The target is a HEPN domain-containing protein from Archaea, and the sequence shown may be just one domain of it. Its binding site combines an exposed strand edge, a sheet face bearing tyrosines, and a neighboring helix with hydrophobic and acidic side chains.

Target sequence: MVRSYVKVYGPPVLKAIKALEGVAVEMSKAVDLKFSHKCIPFPRHLQSDTRDFEQYLQNMKRTYVDCYEPVKIISEATQMLGEHDFFFEWSEEPSLEQLETLIEKIDDALKSLGCYYTITTK

Starting minibinder, 93 residues: SNEREILRLRNRVARGLRAYAERDDAGAADRAIRRLGRRFGVRDEDTRSKFEDKRVVIFFRKDGETESMRFDLKGADFDMVARVITEAIARLQ

Modelled complex:
């Protein structure tokens, strides 16, 4: 698998992460794509942590049209983020055209926020 | 020092991007970006920049990894943009 890691420069990082989440949800309808980011409340301990993650999934269902099973498009490999804020996870290496489409969608989603970003695909 | 050379190259990128945004001199921006790329071992054939409507899309590729970025240069902080470009390319080492 190949991941496209996004680093956001400047405020507002949280709004940028939420906008990127919307991009991932929409793209997952057309391609086999998952995502993760640093603000997902993954369970750290079995029973004590599952409520925050379940609430996160329910918030996604309320926010995004036709997002019935958000857990299926969330990657649990959040430890791979390192210094990045968000990643897209491709099931196979993306074409240049797919990367250009991703950049265009990210730019459209973030253009009103005034932040810069980079994308590392590896 | 290596740090001083990188800063000089970064400053050239900032000036080149300003020249593009203010005078439509995409060549100046492209040359500065490629010079910075070469300092980090990225060959010219693995560097691509596209300029349109005061926006730039940049690709750097090395050893199977790709850094990509897009900037709207209208009202941009060119020093910040150049710093972001430099940080991105440094990840390819």
């Amino acid at each position: 698998m190949v991941r496209s890691y996004v680093k956001v420069y400047g405020p507002p990082v949280l709004k940028a992460i939420k906008a990127l989440e919307g991009v991932a949800v929409e793209m997952s309808k057309a391609v086999d794509l998952k995502f993760s980011h640093k603000c997902i409340p993954f369970p750290r301990h079995l029973q004590s942590d599952t409520r925050d993650f379940e609430q996160y999934l329910q918030n996604m269902k309320r926010t995004y049209v036709d997002c019935y099973e958000p857990v299926k498009i969330i990657s649990e490999a959040t430890q791979m983020l390192g210094e990045h804020d968000f990643f897209f996870e491709w099931s196979e290496e993306p074409s240049l055209e797919q990367l250009e489409t991703l950049i265009e969608k990210i730019d459209d989603a973030l253009k009103s926020l005034g932040c810069y970003y980079t994308i590392t695909t590896k | 020092s290596n740090e001083r050379e990188i800063l000089r190259l970064r400053n050239r990128v900032a000036r080149g991007l300003r020249a593009y945004a203010e005078r439509d001199d995409a060549g100046a921006a492209d040359r500065a970006i490629r010079r910075l790329g070469r300092r980090f071992g990225v060959r010219d054939e693995d560097t691509r920049s596209k300029f349109e409507d005061k926006r730039v899309v940049i690709f750097f590729r090395k050893d199977g990894e790709t850094e990509s970025m897009r900037f709207d240069l209208k009202g941009a902080d060119f020093d910040m943009v150049a710093r972001v470009i430099t940080e991105a390319i440094a990840r390819l080492q």

The binder's third strand pairs with the target backbone at Ile119 and Thr121, while its third helix covers target Tyr9, Tyr116 and Thr118. All structures and outcomes here are computed predictions, with nothing measured at the bench. Mutations are always in the binder, and each variant is built from and compared with the best design so far.

## Variant 1

Arg48 to Glu, Phe59 to Met and Asp77 to Glu come together. Arg48 grazes target Leu96, Phe59 rests against target Leu96 and Ile103, and the backbone of loop residue Asp77 hydrogen-bonds to target Tyr116. If these mutations are made, the binder is predicted to bind about equally well, and they are not kept.

Glu48 and Met59 make no lasting contact, Glu77 only brushes Tyr116, and binder Ser68 loses a side-chain hydrogen bond to target Ile119. The contacts do not explain why these losses are tolerated.

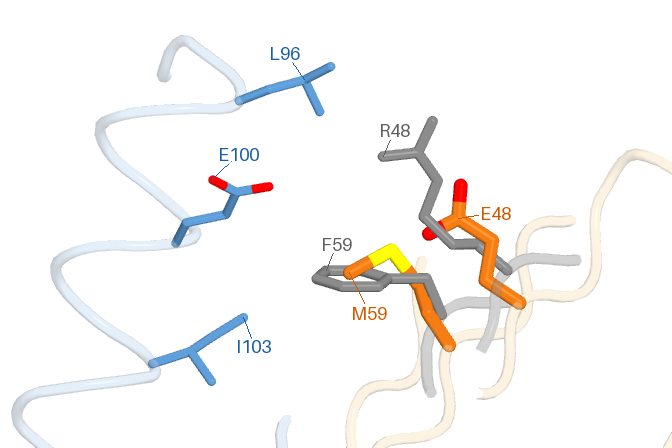
Phe59 to Met and Arg48 to Glu beside target Leu96, Glu100 and Ile103, with old side chains gray, new ones orange and target residues blue. Here and below, any dashes link polar atoms that lie close in one sampled model; the text goes by what most predictions agree on, which may be fewer bonds.

## Variant 2

Asp77 to Glu returns with Val84 to Phe. Asp77 bonds to target Tyr116, and Val84, in the third helix, sits against target Tyr9. Once both are in the sequence, predicted affinity is far lower.

No reliable bound arrangement emerges. Since Glu77 is tolerated in variant 1, suspicion falls on the phenylalanine, whose ring may not fit between helix and sheet.

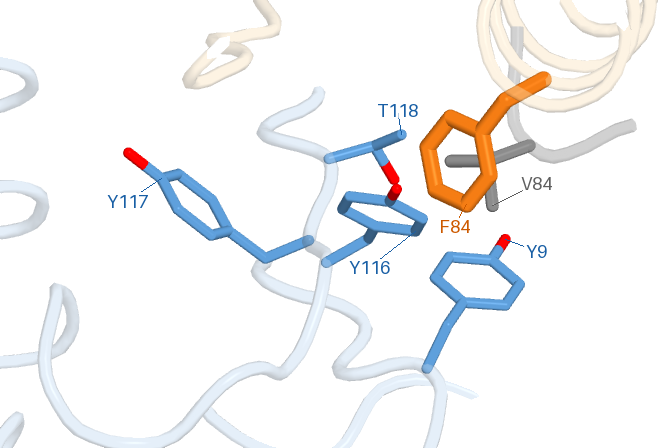
Val84 to Phe near target Tyr9, Tyr116 and Thr118.

## Variant 3

Glu67 to Thr alters a third-strand residue that lies against target Thr120 and hydrogen-bonds to it. With this mutation, modelled binding suffers greatly.

Thr67 keeps both contacts and adds a bond to the backbone of target Ile119, while binder Asp77 loses its bond to target Tyr116. The branched side chain may shift the binder's seating, but the local contacts hardly account for so large a drop.

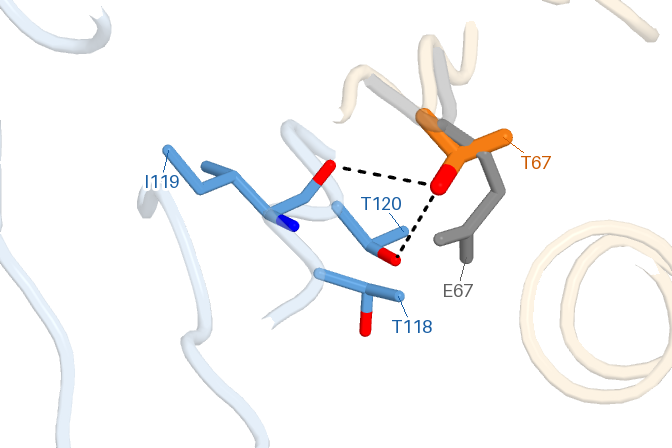
Glu67 to Thr beside target Thr118, Ile119 and Thr120.

## Variant 4

Arg70 to Asn is paired with Arg91 to His. Third-strand Arg70 touches target Ile103 and forms a salt bridge with target Asp107; third-helix Arg91 hydrogen-bonds to target Tyr9 and Thr118. If both are replaced, the binder is expected to bind far worse.

Asn70 retains only the Ile103 contact, His91 merely skims target Tyr9 and Glu83, and binder Glu87 loses its bond to Tyr9. The shorter side chains probably lack arginine's reach, though neither can be blamed alone.

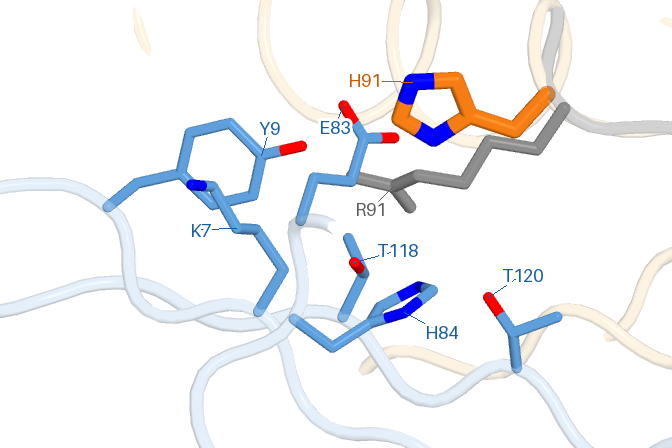
Arg91 to His near target Tyr9, Glu83 and Thr118.

## Variant 5

Glu67 to Asp and Arg91 to Val change the hydrogen-bonding partners of target Thr120 and of target Tyr9 and Thr118, respectively. Once they are in place, computed affinity is much lower.

The complex cannot be modelled with confidence. Aspartate has less reach than glutamate and valine's side chain cannot hydrogen-bond, so either could contribute.

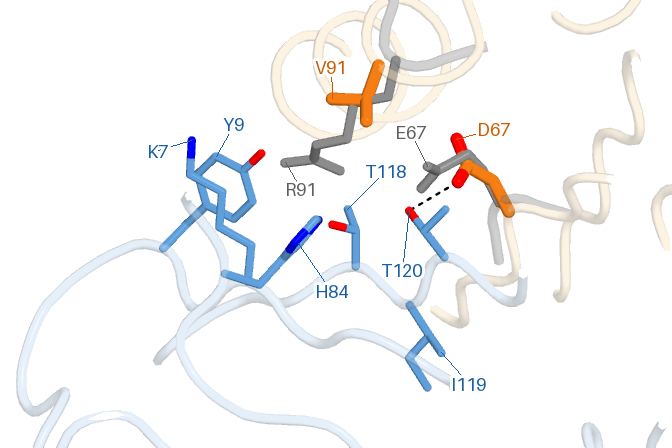
Arg91 to Val and Glu67 to Asp near target Tyr9, Thr118 and Thr120.

## Variant 6

Glu65 to Ala accompanies Arg70 to Trp. Third-strand Glu65 leans on target Lys122, and Arg70 spans target Ile103 and Asp107. For this pair, predicted binding suffers severely.

Ala65 scarcely reaches target Thr121 and Lys122, while Trp70 presses on target Asp107 and Tyr117 without a salt bridge. A bulky ring beside a carboxylate is plausibly costly, but alanine's share is unknown.

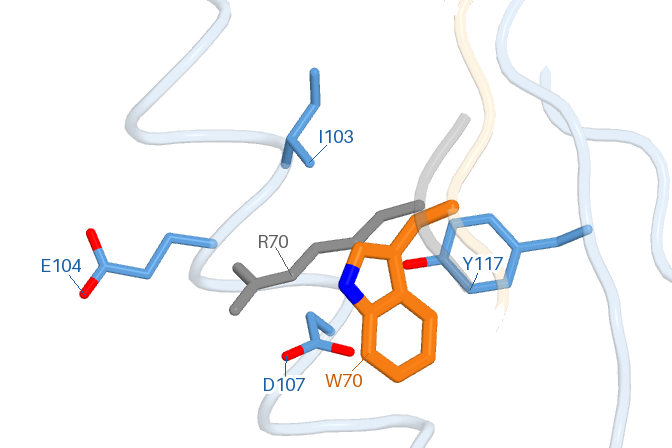
Arg70 to Trp among target Ile103, Asp107 and Tyr117.

## Variant 7

Glu65 to Asp shortens the side chain next to target Lys122. If this mutation is made, the binder is predicted to bind about as well, and the starting design remains the best so far.

Asp65 still touches Lys122, suggesting that the exact length matters little.

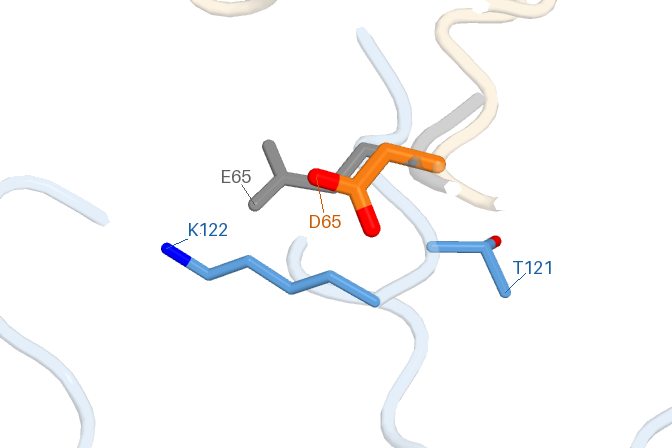
Glu65 to Asp beside target Thr121 and Lys122.

## Variant 8

Glu65 to Val removes the charge from that same neighbor of target Lys122. Once valine is in the sequence, predicted affinity is higher, and the mutation is carried forward.

Val65 maintains the contact. Elsewhere, binder Phe59 gains contact with target Glu100 and binder Met69 leaves target Thr118. Valine's preference for strands may help in this particular background, though the contacts offer no clear cause.

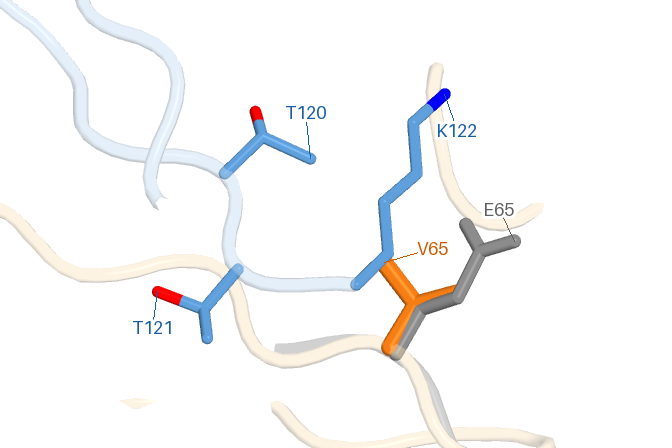
Glu65 to Val beside target Thr120, Thr121 and Lys122.

## Variant 9

Val81 to Ala trims a third-helix residue resting on target Tyr116. Here modelled binding is essentially unaffected, and valine stays.

Ala81 makes only glancing contact with the ring. Binder Phe71 and Met80 also cover Tyr116, which may make up for it.

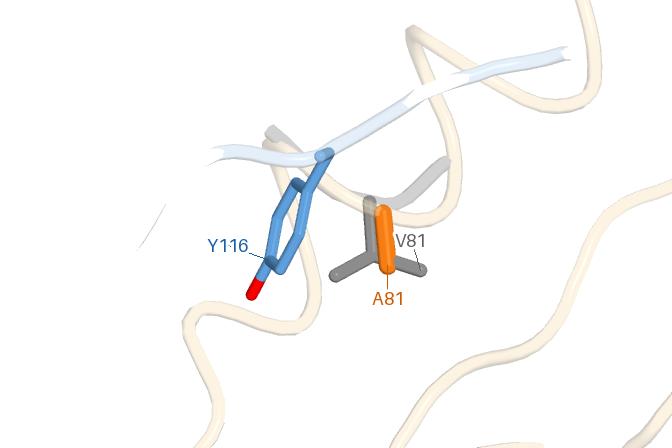
Val81 to Ala next to target Tyr116.

## Variant 10

Ala29 to Val comes with Arg70 to Ser. Ala29, in the second helix, has no lasting target contact, whereas Arg70 meets target Ile103 and Asp107. If both mutations are made, the binder is expected to bind better, so both are kept.

Val29 stays off the target, and Ser70 hydrogen-bonds to Asp107. New salt bridges join binder Arg55 to target Asp107 and binder Arg61 to target Glu93. A very small residue at position 70 may make room for Arg55, although Val29 could also help through the binder's fold.

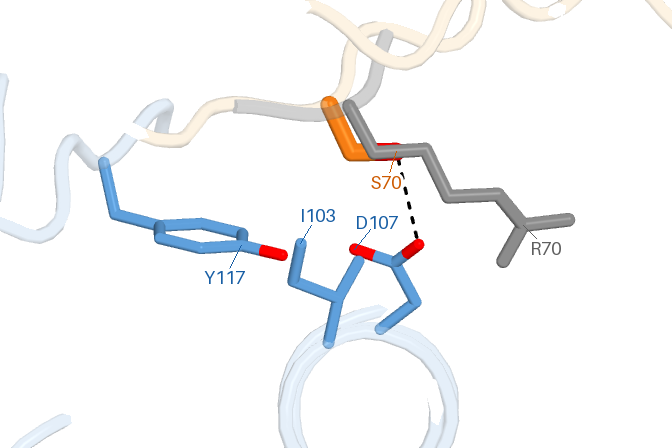
Arg70 to Ser among target Ile103, Asp107 and Tyr117.

## Variant 11

Arg48 to Ile, Arg83 to Phe and Ile89 to Ala are combined. First-strand Arg48 now lies against target Leu96; the other two, in the third helix, have no stable target partner. Once all three are in, computed affinity is higher, making this the best design so far.

Phe83 settles against target Tyr9, Ile48 only grazes Leu96, and Ala89 remains out of contact. Binder Lys50 gains packing with target Glu100, while binder Arg61 loses its salt bridge. The aromatic pairing is a plausible explanation, but no variant isolates it.

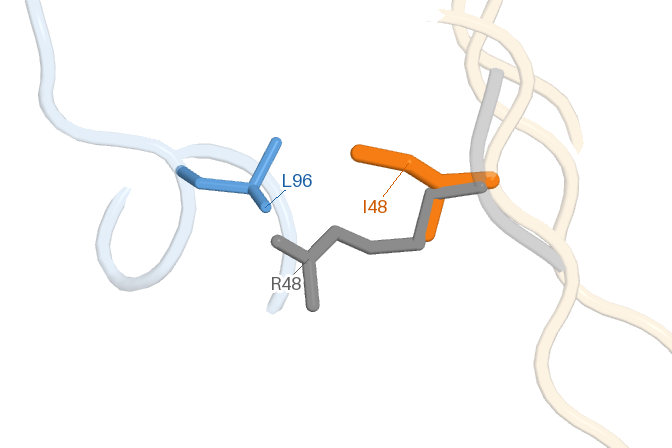
Arg48 to Ile next to target Leu96.

## Variant 12

Val81 to Ile enlarges a side chain touching target Tyr116. On this change, predicted binding barely moves, and valine is retained.

Ile81 meets the same ring. Taken with the alanine result, this suggests some latitude in size here.

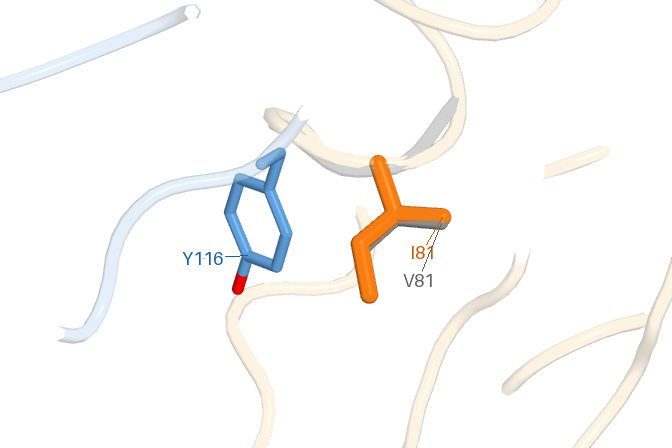
Val81 to Ile next to target Tyr116.

## Variant 13

Phe59 to Tyr joins Glu87 to Trp. Second-strand Phe59 covers target Leu96, Glu100 and Ile103; third-helix Glu87 forms a salt bridge with target Lys7 and both touches and hydrogen-bonds to target Tyr9. If both are mutated, the binder is predicted to bind worse.

Tyr59 loses Glu100, and Trp87 trades its contacts for a hydrogen bond to target Glu83. Binder Lys50 and Ala88 lose packing, though binder Met69 regains target Thr118. Disrupting the polar network around Tyr9 may be the cost, as may placing a hydroxyl near a hydrophobic patch.

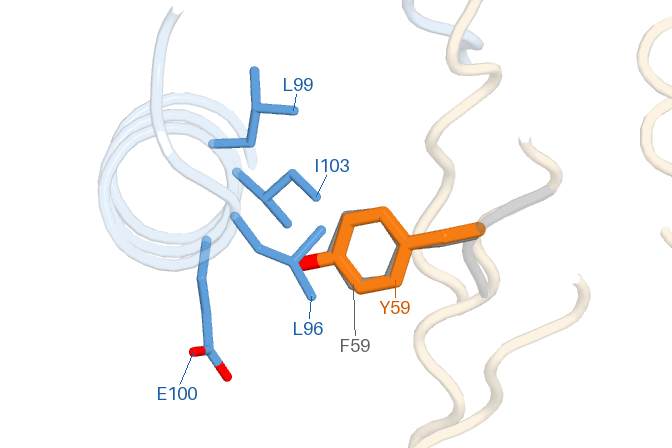
Phe59 to Tyr beside target Leu96, Leu99, Glu100 and Ile103.

## Variant 14

The mutations are Glu45 to Arg, Arg55 to Lys and Lys74 to Arg. Second-strand Arg55 pairs with target Asp107, while the others sit in loops without persistent target contact. Once they are introduced, expected affinity is about unchanged, and none is kept.

Lys55 preserves the salt bridge, so either positive side chain seems to serve. The loop residues stay unengaged, and binder Lys50 and Ala88 lose some packing.

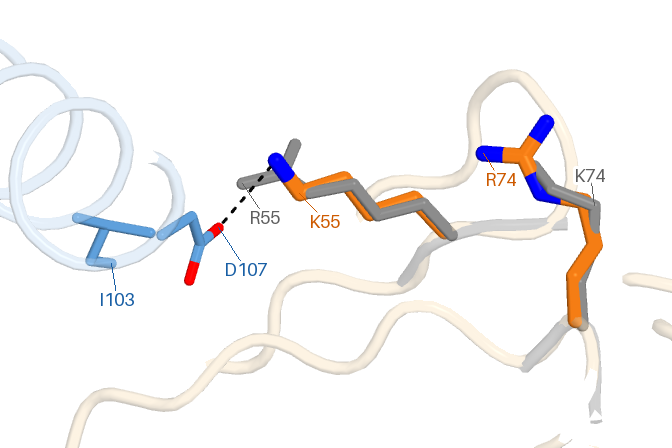
Arg55 to Lys and Lys74 to Arg, with target Ile103 and Asp107.

## Variant 15

Glu67 to Ala, Val81 to Ala and Arg91 to Pro come together. Glu67 bonds to target Thr120, Val81 touches target Tyr116, and Arg91 bonds to target Tyr9 and Thr118. With this set, modelled binding suffers greatly.

No dependable placement is found. Ala81 is tolerated alone in variant 9, which points toward the other two: both remove hydrogen-bonding groups, and proline may also distort the helix.

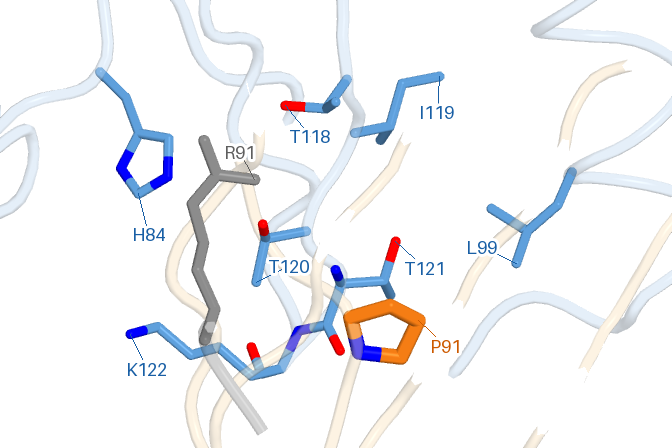
Arg91 to Pro near target His84, Thr118 and Thr120, with the variant laid onto the earlier design's pose.

## Variant 16

Val65 to Glu restores the original residue where valine touches target Lys122. If this reversal is made, the binder is predicted to bind about equally well, and valine stays.

Glu65 touches Lys122 too. Valine's earlier advantage apparently depends on the rest of the sequence.

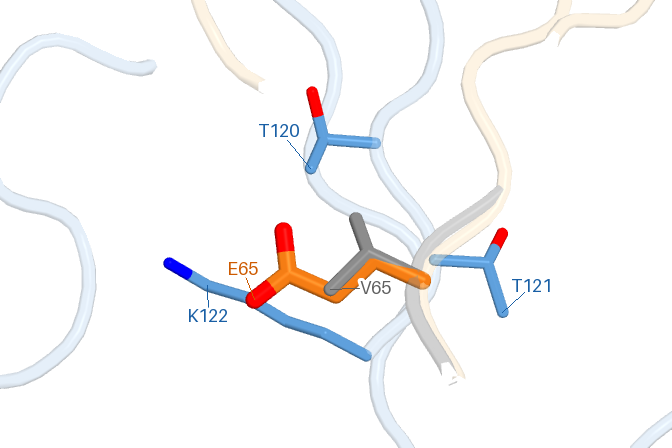
Val65 to Glu beside target Thr120, Thr121 and Lys122.

## Variant 17

Ser70 to Gly comes with Lys74 to Arg and Ala90 to Ser. Of these, only Ser70 steadily engages the target, by hydrogen-bonding to Asp107. Once all three are in the sequence, computed affinity is roughly unchanged, and they are not adopted.

The Gly70 backbone bonds to target Tyr117, binder Val57 reaches target Ile103, and Arg74 and Ser90 remain uninvolved. The new contacts may offset the lost serine bond.

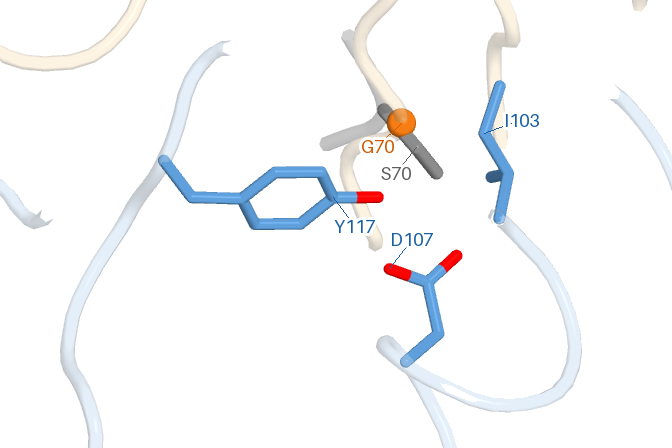
Ser70 to Gly among target Ile103, Asp107 and Tyr117.

## The resulting design

The best design overall is variant 11, carrying Ala29 to Val, Arg48 to Ile, Glu65 to Val, Arg70 to Ser, Arg83 to Phe and Ile89 to Ala. Its interface is confidently modelled, and it is predicted to bind far better than the starting design.

Final sequence: SNEREILRLRNRVARGLRAYAERDDAGAVDRAIRRLGRRFGVRDEDTISKFEDKRVVIFFRKDGVTESMSFDLKGADFDMVAFVITEAAARLQ

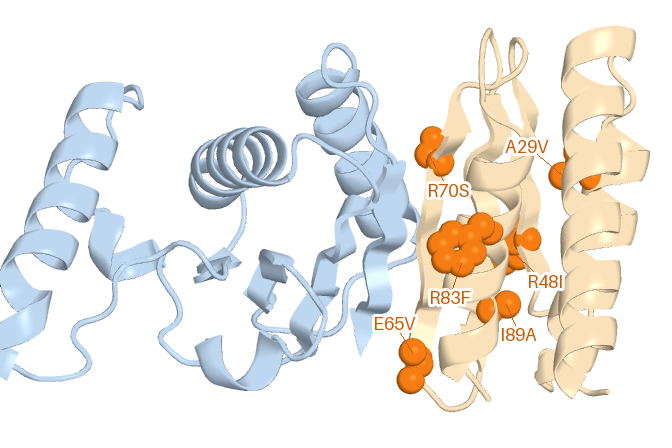
The whole final complex, with the target pale blue, the binder pale orange and side chains that differ from the start as orange spheres.

## What the target wants

The predictions favor a binder that pairs the backbone of Thr66 and Ser68 with the target's strand edge and keeps Glu67 against target Thr120. Over target Tyr9 and Tyr116, they favor hydrophobic cover from binder Phe71, Met80, Phe83 and a compact Val84, bordered by the long polar side chains of Glu87 and Arg91.

Along the target helix, the favored arrangement sets binder Lys50 against target Glu100 and arginine or lysine at binder position 55 against target Asp107, with serine or glycine at binder position 70. Binder Phe59 covers the hydrophobic patch there, though a variant with methionine fares similarly. Binder positions 65 and 81 accept several side chains.

The clearest thing to avoid is threonine at binder position 67. With less certainty, because the mutations come in combinations, the predictions also disfavor other short residues at 67, large rings at 70, 84 or 87, and replacing Arg91.